Client: The site on my target, a muconolactone isomerase domain-containing protein from Bacteroidota, features a phenylalanine on a helix, beside a methionine and a proline. My binder is a helical miniprotein of 94 residues.

Target: MKRVQVNIINYLNKITNLQELMPKEFAVVGQWKEQGILEHLYVKDDNTGAFLVFKDTDEARVKELISTLPMFKYFDNVVYSSTEMQF

Starting binder: GREEAERLLEFINEFERNVLDWVDEALRGNGILSGAIMAVKFARNLFRNISRALAAAGDSEGSRAVRRRIREADEELARVEAELRRRYAERKAQ

Predicted starting complex, target first:
Amino acid sequence: MKRVQVNIINYLNKITNLQELMPKEFAVVGQWKEQGILEHLYVKDDNTGAFLVFKDTDEARVKELISTLPMFKYFDNVVYSSTEMQF
Amino acid sequence: GREEAERLLEFINEFERNVLDWVDEALRGNGILSGAIMAVKFARNLFRNISRALAAAGDSEGSRAVRRRIREADEELARVEAELRRRYAERKAQ
């Protein structure tokens, strides 16, 4: 089964309104979870970003979805990987 | 210093208030429960990282006050997270 893996690198110290933006960010991510296109979300323990796993889609669509996030313009980097699930 | 500790306390209080406002919206049916759960978990992890950084930087009255406040916030958010997960499971079962 195909999955699109996303690694978001986001150093929070440059975001002056984090307390306003973070709930809005998770509202969008929560919607993806409810829709079934987002399978997993892992917030990095050191708060430097997240890993996301998307199913039933392709890398181009995932790039569009990620670009709609309220915090997208603050991301330091986003790495997309198209993968095949082995087990 | 004391001034830095006061700014951190203000940030923690404001951040928690914003998260709890989203939780209230979600519990009233005006928001997304999975998003609220993520926000609570994010806040708890962020606060714990602040506490660790303060402990590593040294021991001071201000550091202890902020870390004490973080423990209180984490305990409250733990109860909130458990309730959100219960409600989320109920909604998914329908």

Consultant: That is target Phe26. Every structure and outcome we discuss is a model's prediction, not a measurement. Each step mutates the baseline, the best binder so far.

Client: Take Phe15→Val, Gly35→Leu and Phe42→Tyr together. Phe15 rests on target Leu18, Gln19 and Met22, Gly35 grazes target Phe26 and Gly30, and Phe42 meets target Leu12, Met22, Phe26 and Val43. How do you classify the variant?

Consultant: Strongly affinity-reducing, by prediction, with no reliable placement on the target. Valine may leave a gap and leucine may crowd the target helix, but no single mutation can be blamed.

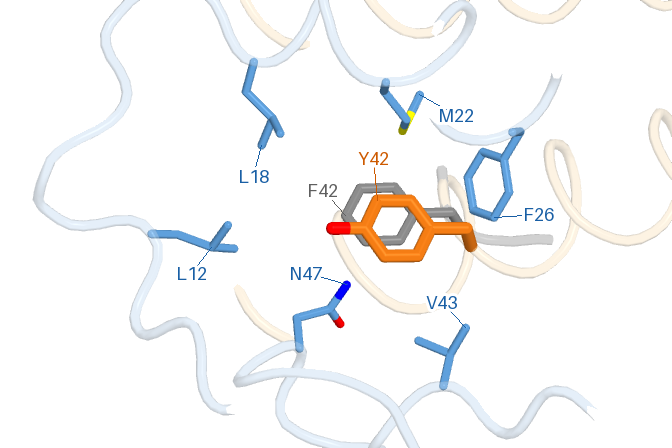
Phe42→Tyr near target Met22, Phe26 and Val43, with the old side chain gray, the new one orange and target residues blue. In every panel, a dashed line is a polar contact in that particular model; only those that persist from model to model count as bonds in the text.

Client: Loop residue Ile32 lies against target Gly30 and Gln31. How does binding shift with Ile32→Lys?

Consultant: Downward in the model, which finds no convincing arrangement. A positive charge may be unwelcome near target Lys33, though that is conjecture.

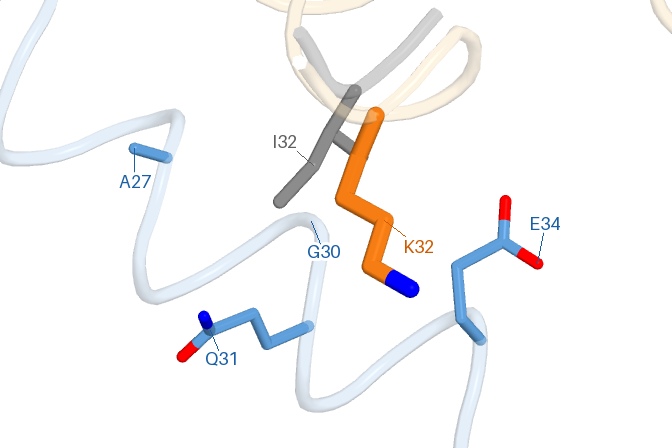
Ile32→Lys near target Gly30, Gln31 and Glu34.

Client: Glu14 touches and hydrogen-bonds to target Gln19. Is Glu14→Lys harmful or helpful?

Consultant: Neither; it is predicted to be roughly neutral. Lysine only brushes Gln19, and binder Asn45 loses its bond to target Asn47. Both bonds appear dispensable.

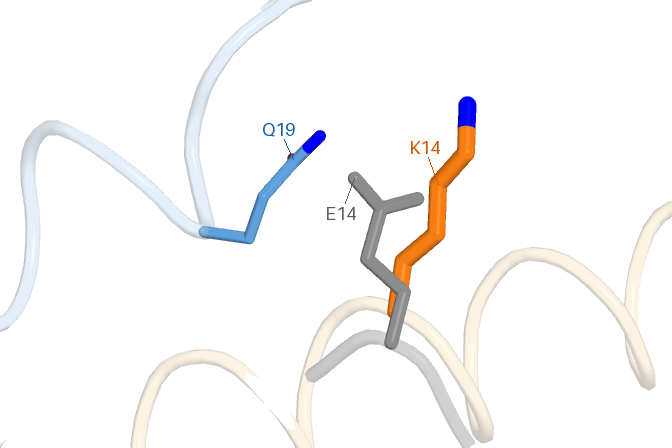
Glu14→Lys beside target Gln19.

Client: Asn45 hydrogen-bonds to target Asn47 and the backbone of target Asp45. Leu46 contacts that same Asn47, and Tyr88 skims target Lys33 and Glu34. Would Asn45→Asp, Leu46→Val and Tyr88→Asn together raise or lower binding?

Consultant: Lower it, by prediction, leaving the complex uncertain. The new aspartate could be repelled by target Asp45, but the other two mutations may contribute.

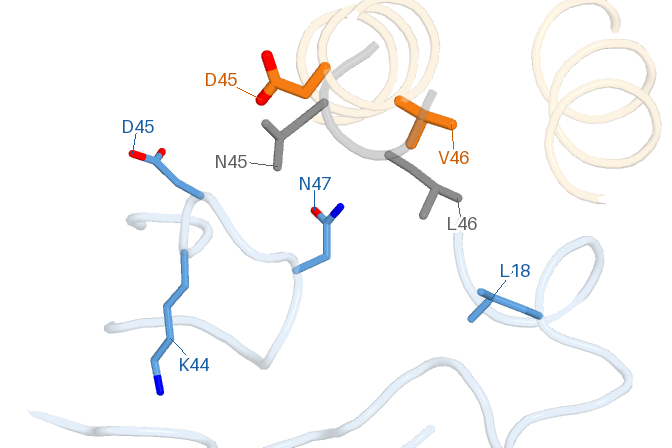
Asn45→Asp and Leu46→Val near target Asp45 and Asn47.

Client: Asn49 also hydrogen-bonds to target Asn47 and the target Asp45 backbone. How would you class Asn49→Gly?

Consultant: As affinity-reducing in the model. Glycine makes neither bond, and binder Asn45 loses its bond to Asn47. Binder Arg52 picks up the Asp45 backbone and Ile32 reaches target Glu34, evidently without compensating. The asparagine's amide probably secures this target loop, and glycine also tends to loosen helices.

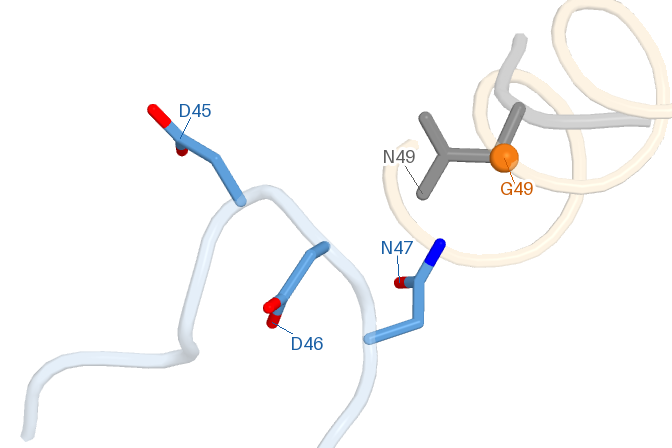
Asn49→Gly beside target Asp45, Asp46 and Asn47.

Client: Back to Phe42, among target Leu12, Met22, Phe26 and Val43. Does binding move with Phe42→Ile?

Consultant: It is predicted to fall sharply, with no dependable docking. Isoleucine is hydrophobic too, so shape is the likely issue: a short, branched side chain cannot span this patch as a broad ring does.

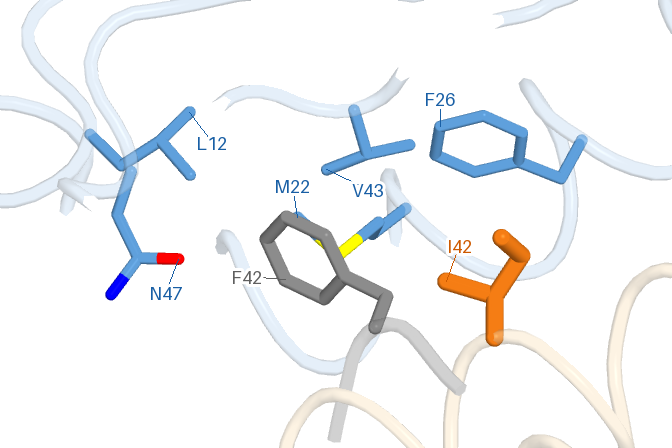
Phe42→Ile among target Leu12, Met22, Phe26 and Val43.

Client: Gly35 makes only glancing contact with target Phe26 and Gly30. Does Gly35→Trp help or harm?

Consultant: It harms predicted binding, and no clear complex emerges. The helices probably pass too close here for a bulky side chain, which would also fit the earlier variant containing leucine.

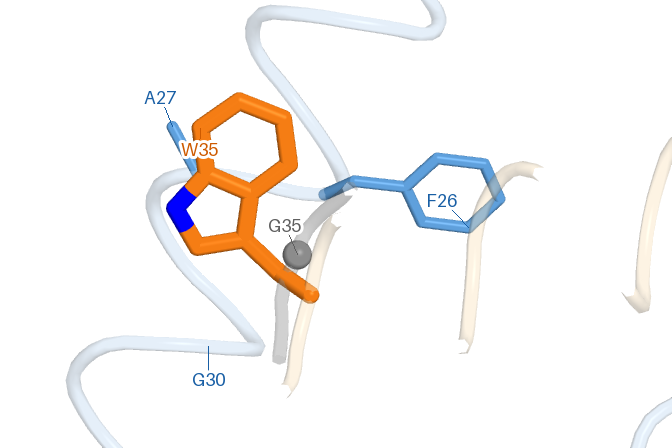
Gly35→Trp facing target Phe26, Ala27 and Gly30.

Client: Would Asn45→Phe, replacing the amide that bonds to target Asp45 and Asn47, raise or lower binding?

Consultant: Neither; computed binding stays about level. The ring lies on target Val43 and Asp45. Elsewhere, binder Phe11 reaches target Gln19, binder Ala39 meets target Phe26, and binder Met38 trades target Leu41 for Lys33. The added packing may offset the lost hydrogen bonds.

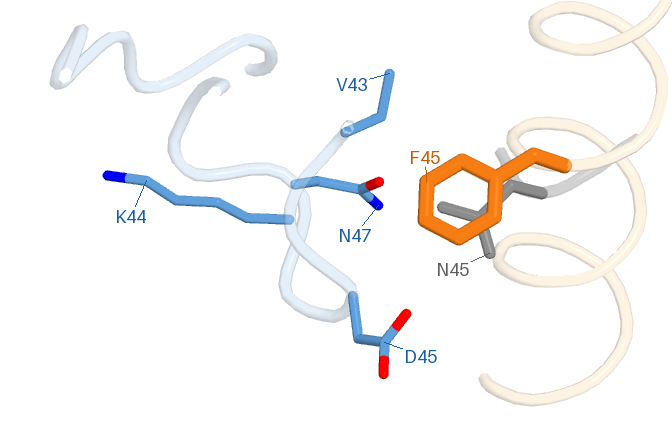
Asn45→Phe near target Val43, Asp45 and Asn47.

Client: Now classify Phe42→Tyr alone, in the patch formed by target Leu12, Met22, Phe26 and Val43.

Consultant: Predicted affinity-enhancing, so it becomes the baseline. Tyrosine keeps Met22, Phe26 and Val43, and exchanges Leu12 for target Asn47. The Phe11 and Ala39 contacts just described appear here too, while binder Ile32 swaps target Gln31 for Glu34. The ring likely preserves the fit while its hydroxyl suits the polar rim. This points to Val15, Leu35 or both as the trouble in the first step.

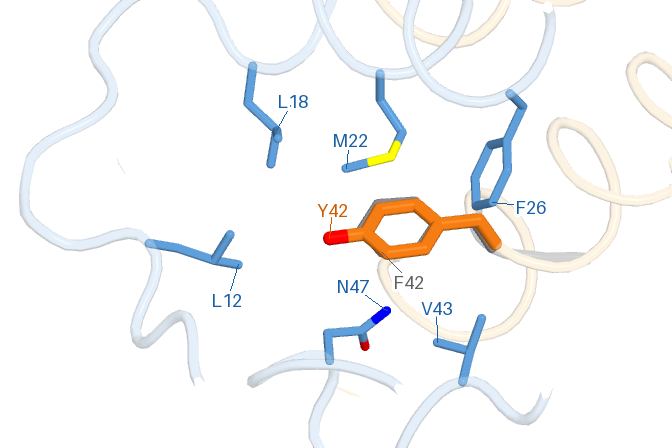
Phe42→Tyr near target Met22, Phe26, Val43 and Asn47.

Client: Ile32 now touches target Gly30 and Glu34, Met38 lies on target Phe26, Val29, Lys33 and Leu41, and Tyr42 sits as you describe. How does binding shift with Ile32→Glu, Met38→Phe and Tyr42→His?

Consultant: Far downward in the prediction, without a trustworthy pose. Rigid phenylalanine may not fit where methionine flexes, and histidine is smaller and more polar than tyrosine. This step cannot separate the three effects.

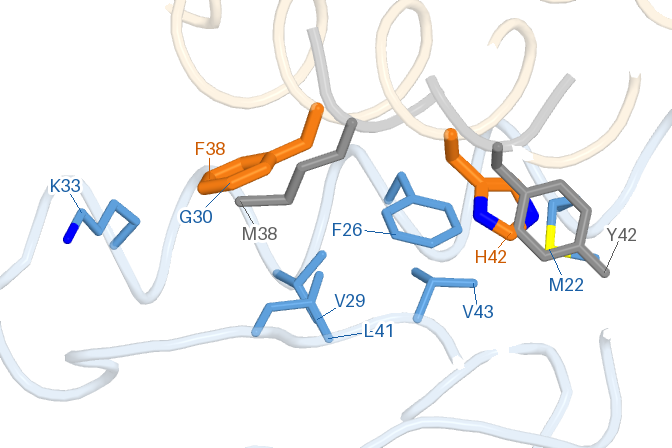
Tyr42→His and Met38→Phe near target Met22, Phe26, Val29 and Leu41.

Client: Consider Trp22→Met, Tyr42→Phe and Asn45→Arg. Trp22 touches target Ala27, Tyr42 covers target Met22, Phe26, Val43 and Asn47, and Asn45 bonds to target Asp45 and Asn47. Harmful or helpful?

Consultant: Very helpful, as modelled, and all three enter the baseline. The binder's new Met22 spreads over target Pro23, Phe26 and Ala27, Phe42 keeps the hydrophobic contacts, and Arg45 forms a salt bridge with target Asp45. Binder Ile32 also regains target Gln31. Closer packing and charge pairing are plausible causes, but neither is isolated.

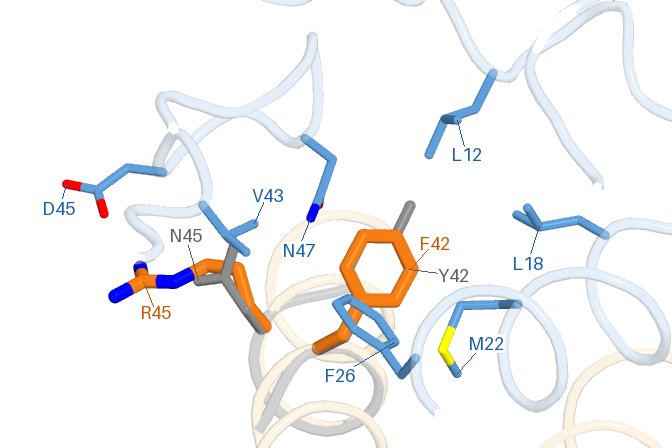
Tyr42→Phe and Asn45→Arg near target Phe26, Val43 and Asp45.

Client: Ala39 rests on target Phe26. Would Ala39→Trp raise or lower binding?

Consultant: Lower it greatly, the model says. Tryptophan touches target Gln19, Met22, Pro23 and Phe26, and binder Arg45 gains target Val43 and Asn47. However, binder Phe11 and Phe15 lose target Leu18, and Glu14 loses its bond to Gln19. The large ring seems to wedge the binder's first helix away.

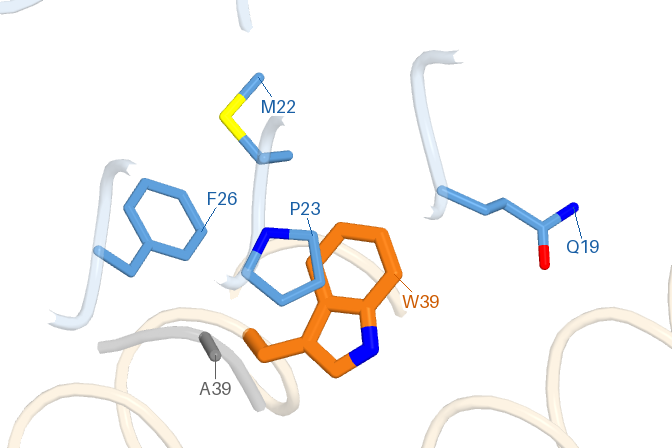
Ala39→Trp against target Gln19, Met22, Pro23 and Phe26.

Client: Glu76, in the third helix, has no consistent contact with the target. Which class is Glu76→Val?

Consultant: Neutral, by prediction. Valine makes no lasting contact either, presumably being too far from the interface to matter. Binder Phe42 picks up target Leu12 without evident benefit.

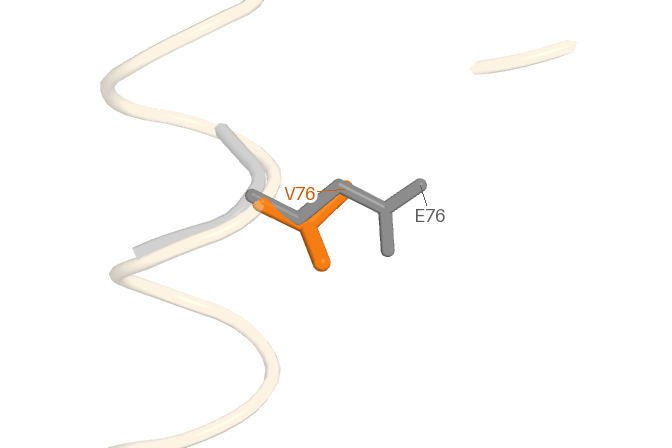
Glu76→Val, with no target residue close enough to draw.

Client: Ile32 currently meets target Gly30, Gln31 and Glu34. What shift, if any, comes with Ile32→Glu alone?

Consultant: Predicted binding goes up, and this becomes the baseline. Glutamate keeps those neighbours. Binder Tyr88 now touches and hydrogen-bonds to target Glu34, while binder Ser34 loses its bond to the target Gly30 backbone. Tyr88 may account for the gain, but the contacts don't fully explain it, since Glu32 sits near the like charge of Glu34.

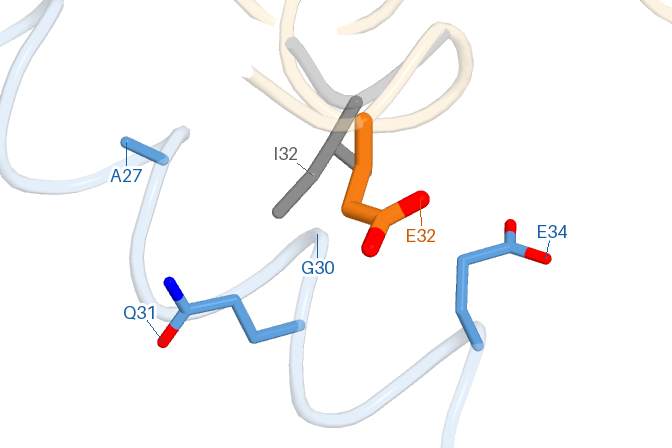
Ile32→Glu near target Gly30, Gln31 and Glu34.

Client: Glu14 still hydrogen-bonds to target Gln19. Is Glu14→Asp a help or a harm?

Consultant: Neither, in the model. The shorter aspartate touches Gln19 without the bond. As with lysine, the bond seems to add little.

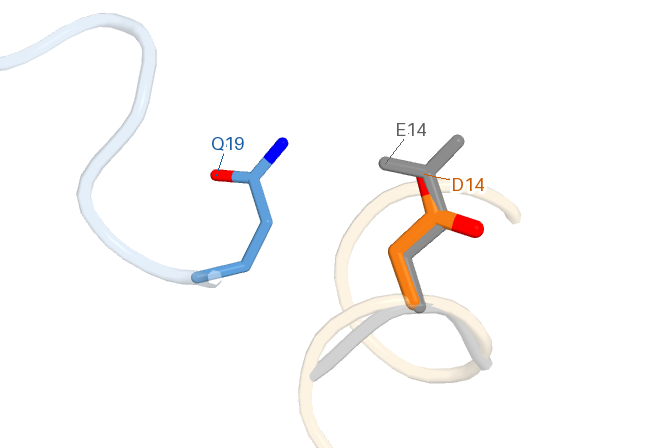
Glu14→Asp beside target Gln19.

Client: Phe11 contacts target Leu18 and Gln19, Glu32 meets target Gly30, Gln31 and Glu34, and Leu46 touches target Asn47. Would Phe11→Met, Glu32→Asp and Leu46→Val raise or lower binding?

Consultant: They are expected to lower it substantially. Met11 only grazes Gln19, Val46 only grazes Leu18, and Asp32 packs on Gly30 alone while staying near Glu34's charge. Binder Asn49 and Tyr88 each lose a hydrogen bond, and Arg45 packs less against target Asp45, despite new contacts from binder Ser34, Ala39 and Phe42. Trimming several side chains probably loosens the interface, though their shares are unknown.

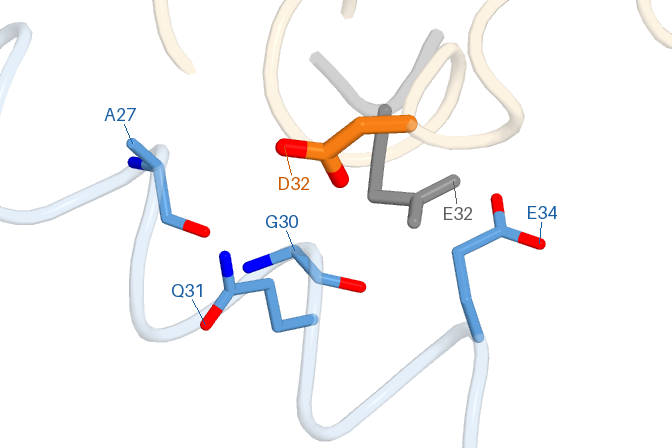
Glu32→Asp near target Gly30, Gln31 and Glu34.

Client: Which design is best overall?

Consultant: The one carrying Trp22→Met, Ile32→Glu and Asn45→Arg, with position 42 back to phenylalanine. It is predicted to bind far better than the start, through a confidently modelled interface.

Final binder: GREEAERLLEFINEFERNVLDMVDEALRGNGELSGAIMAVKFARRLFRNISRALAAAGDSEGSRAVRRRIREADEELARVEAELRRRYAERKAQ

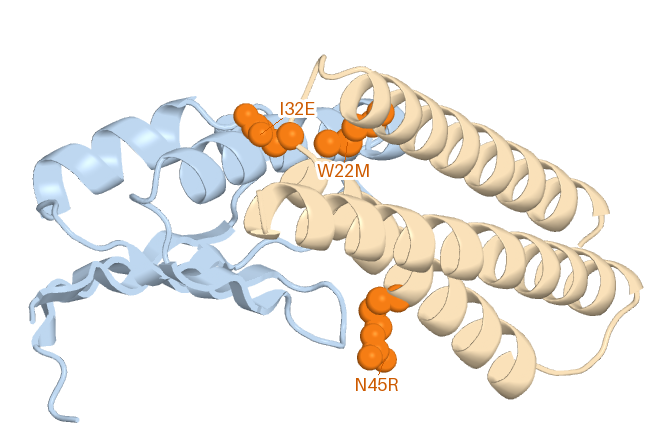
The whole final complex, with the target pale blue, the binder pale orange and side chains that differ from the start as orange spheres.

Client: So what does this target want from a binder?

Consultant: The predictions favor hydrophobic cover around target Met22 and Phe26. That means phenylalanine or tyrosine at binder position 42, alongside Phe15 and Phe11 on target Leu18 and Gln19, and methionines at 22 and 38, although those four are never varied alone.

At the edges they favor polar partners: binder Asn49 for the target's Asp45 and Asn47 loop, probably Arg45 for that aspartate's charge, and Glu32 near target Gln31. Binder Ser34, Tyr88 and Lys92 engage target Glu34. Binder positions 14 and 76 look tolerant.

Keep binder positions 35 and 39 small, and avoid isoleucine at 42, lysine at 32 and glycine at 49.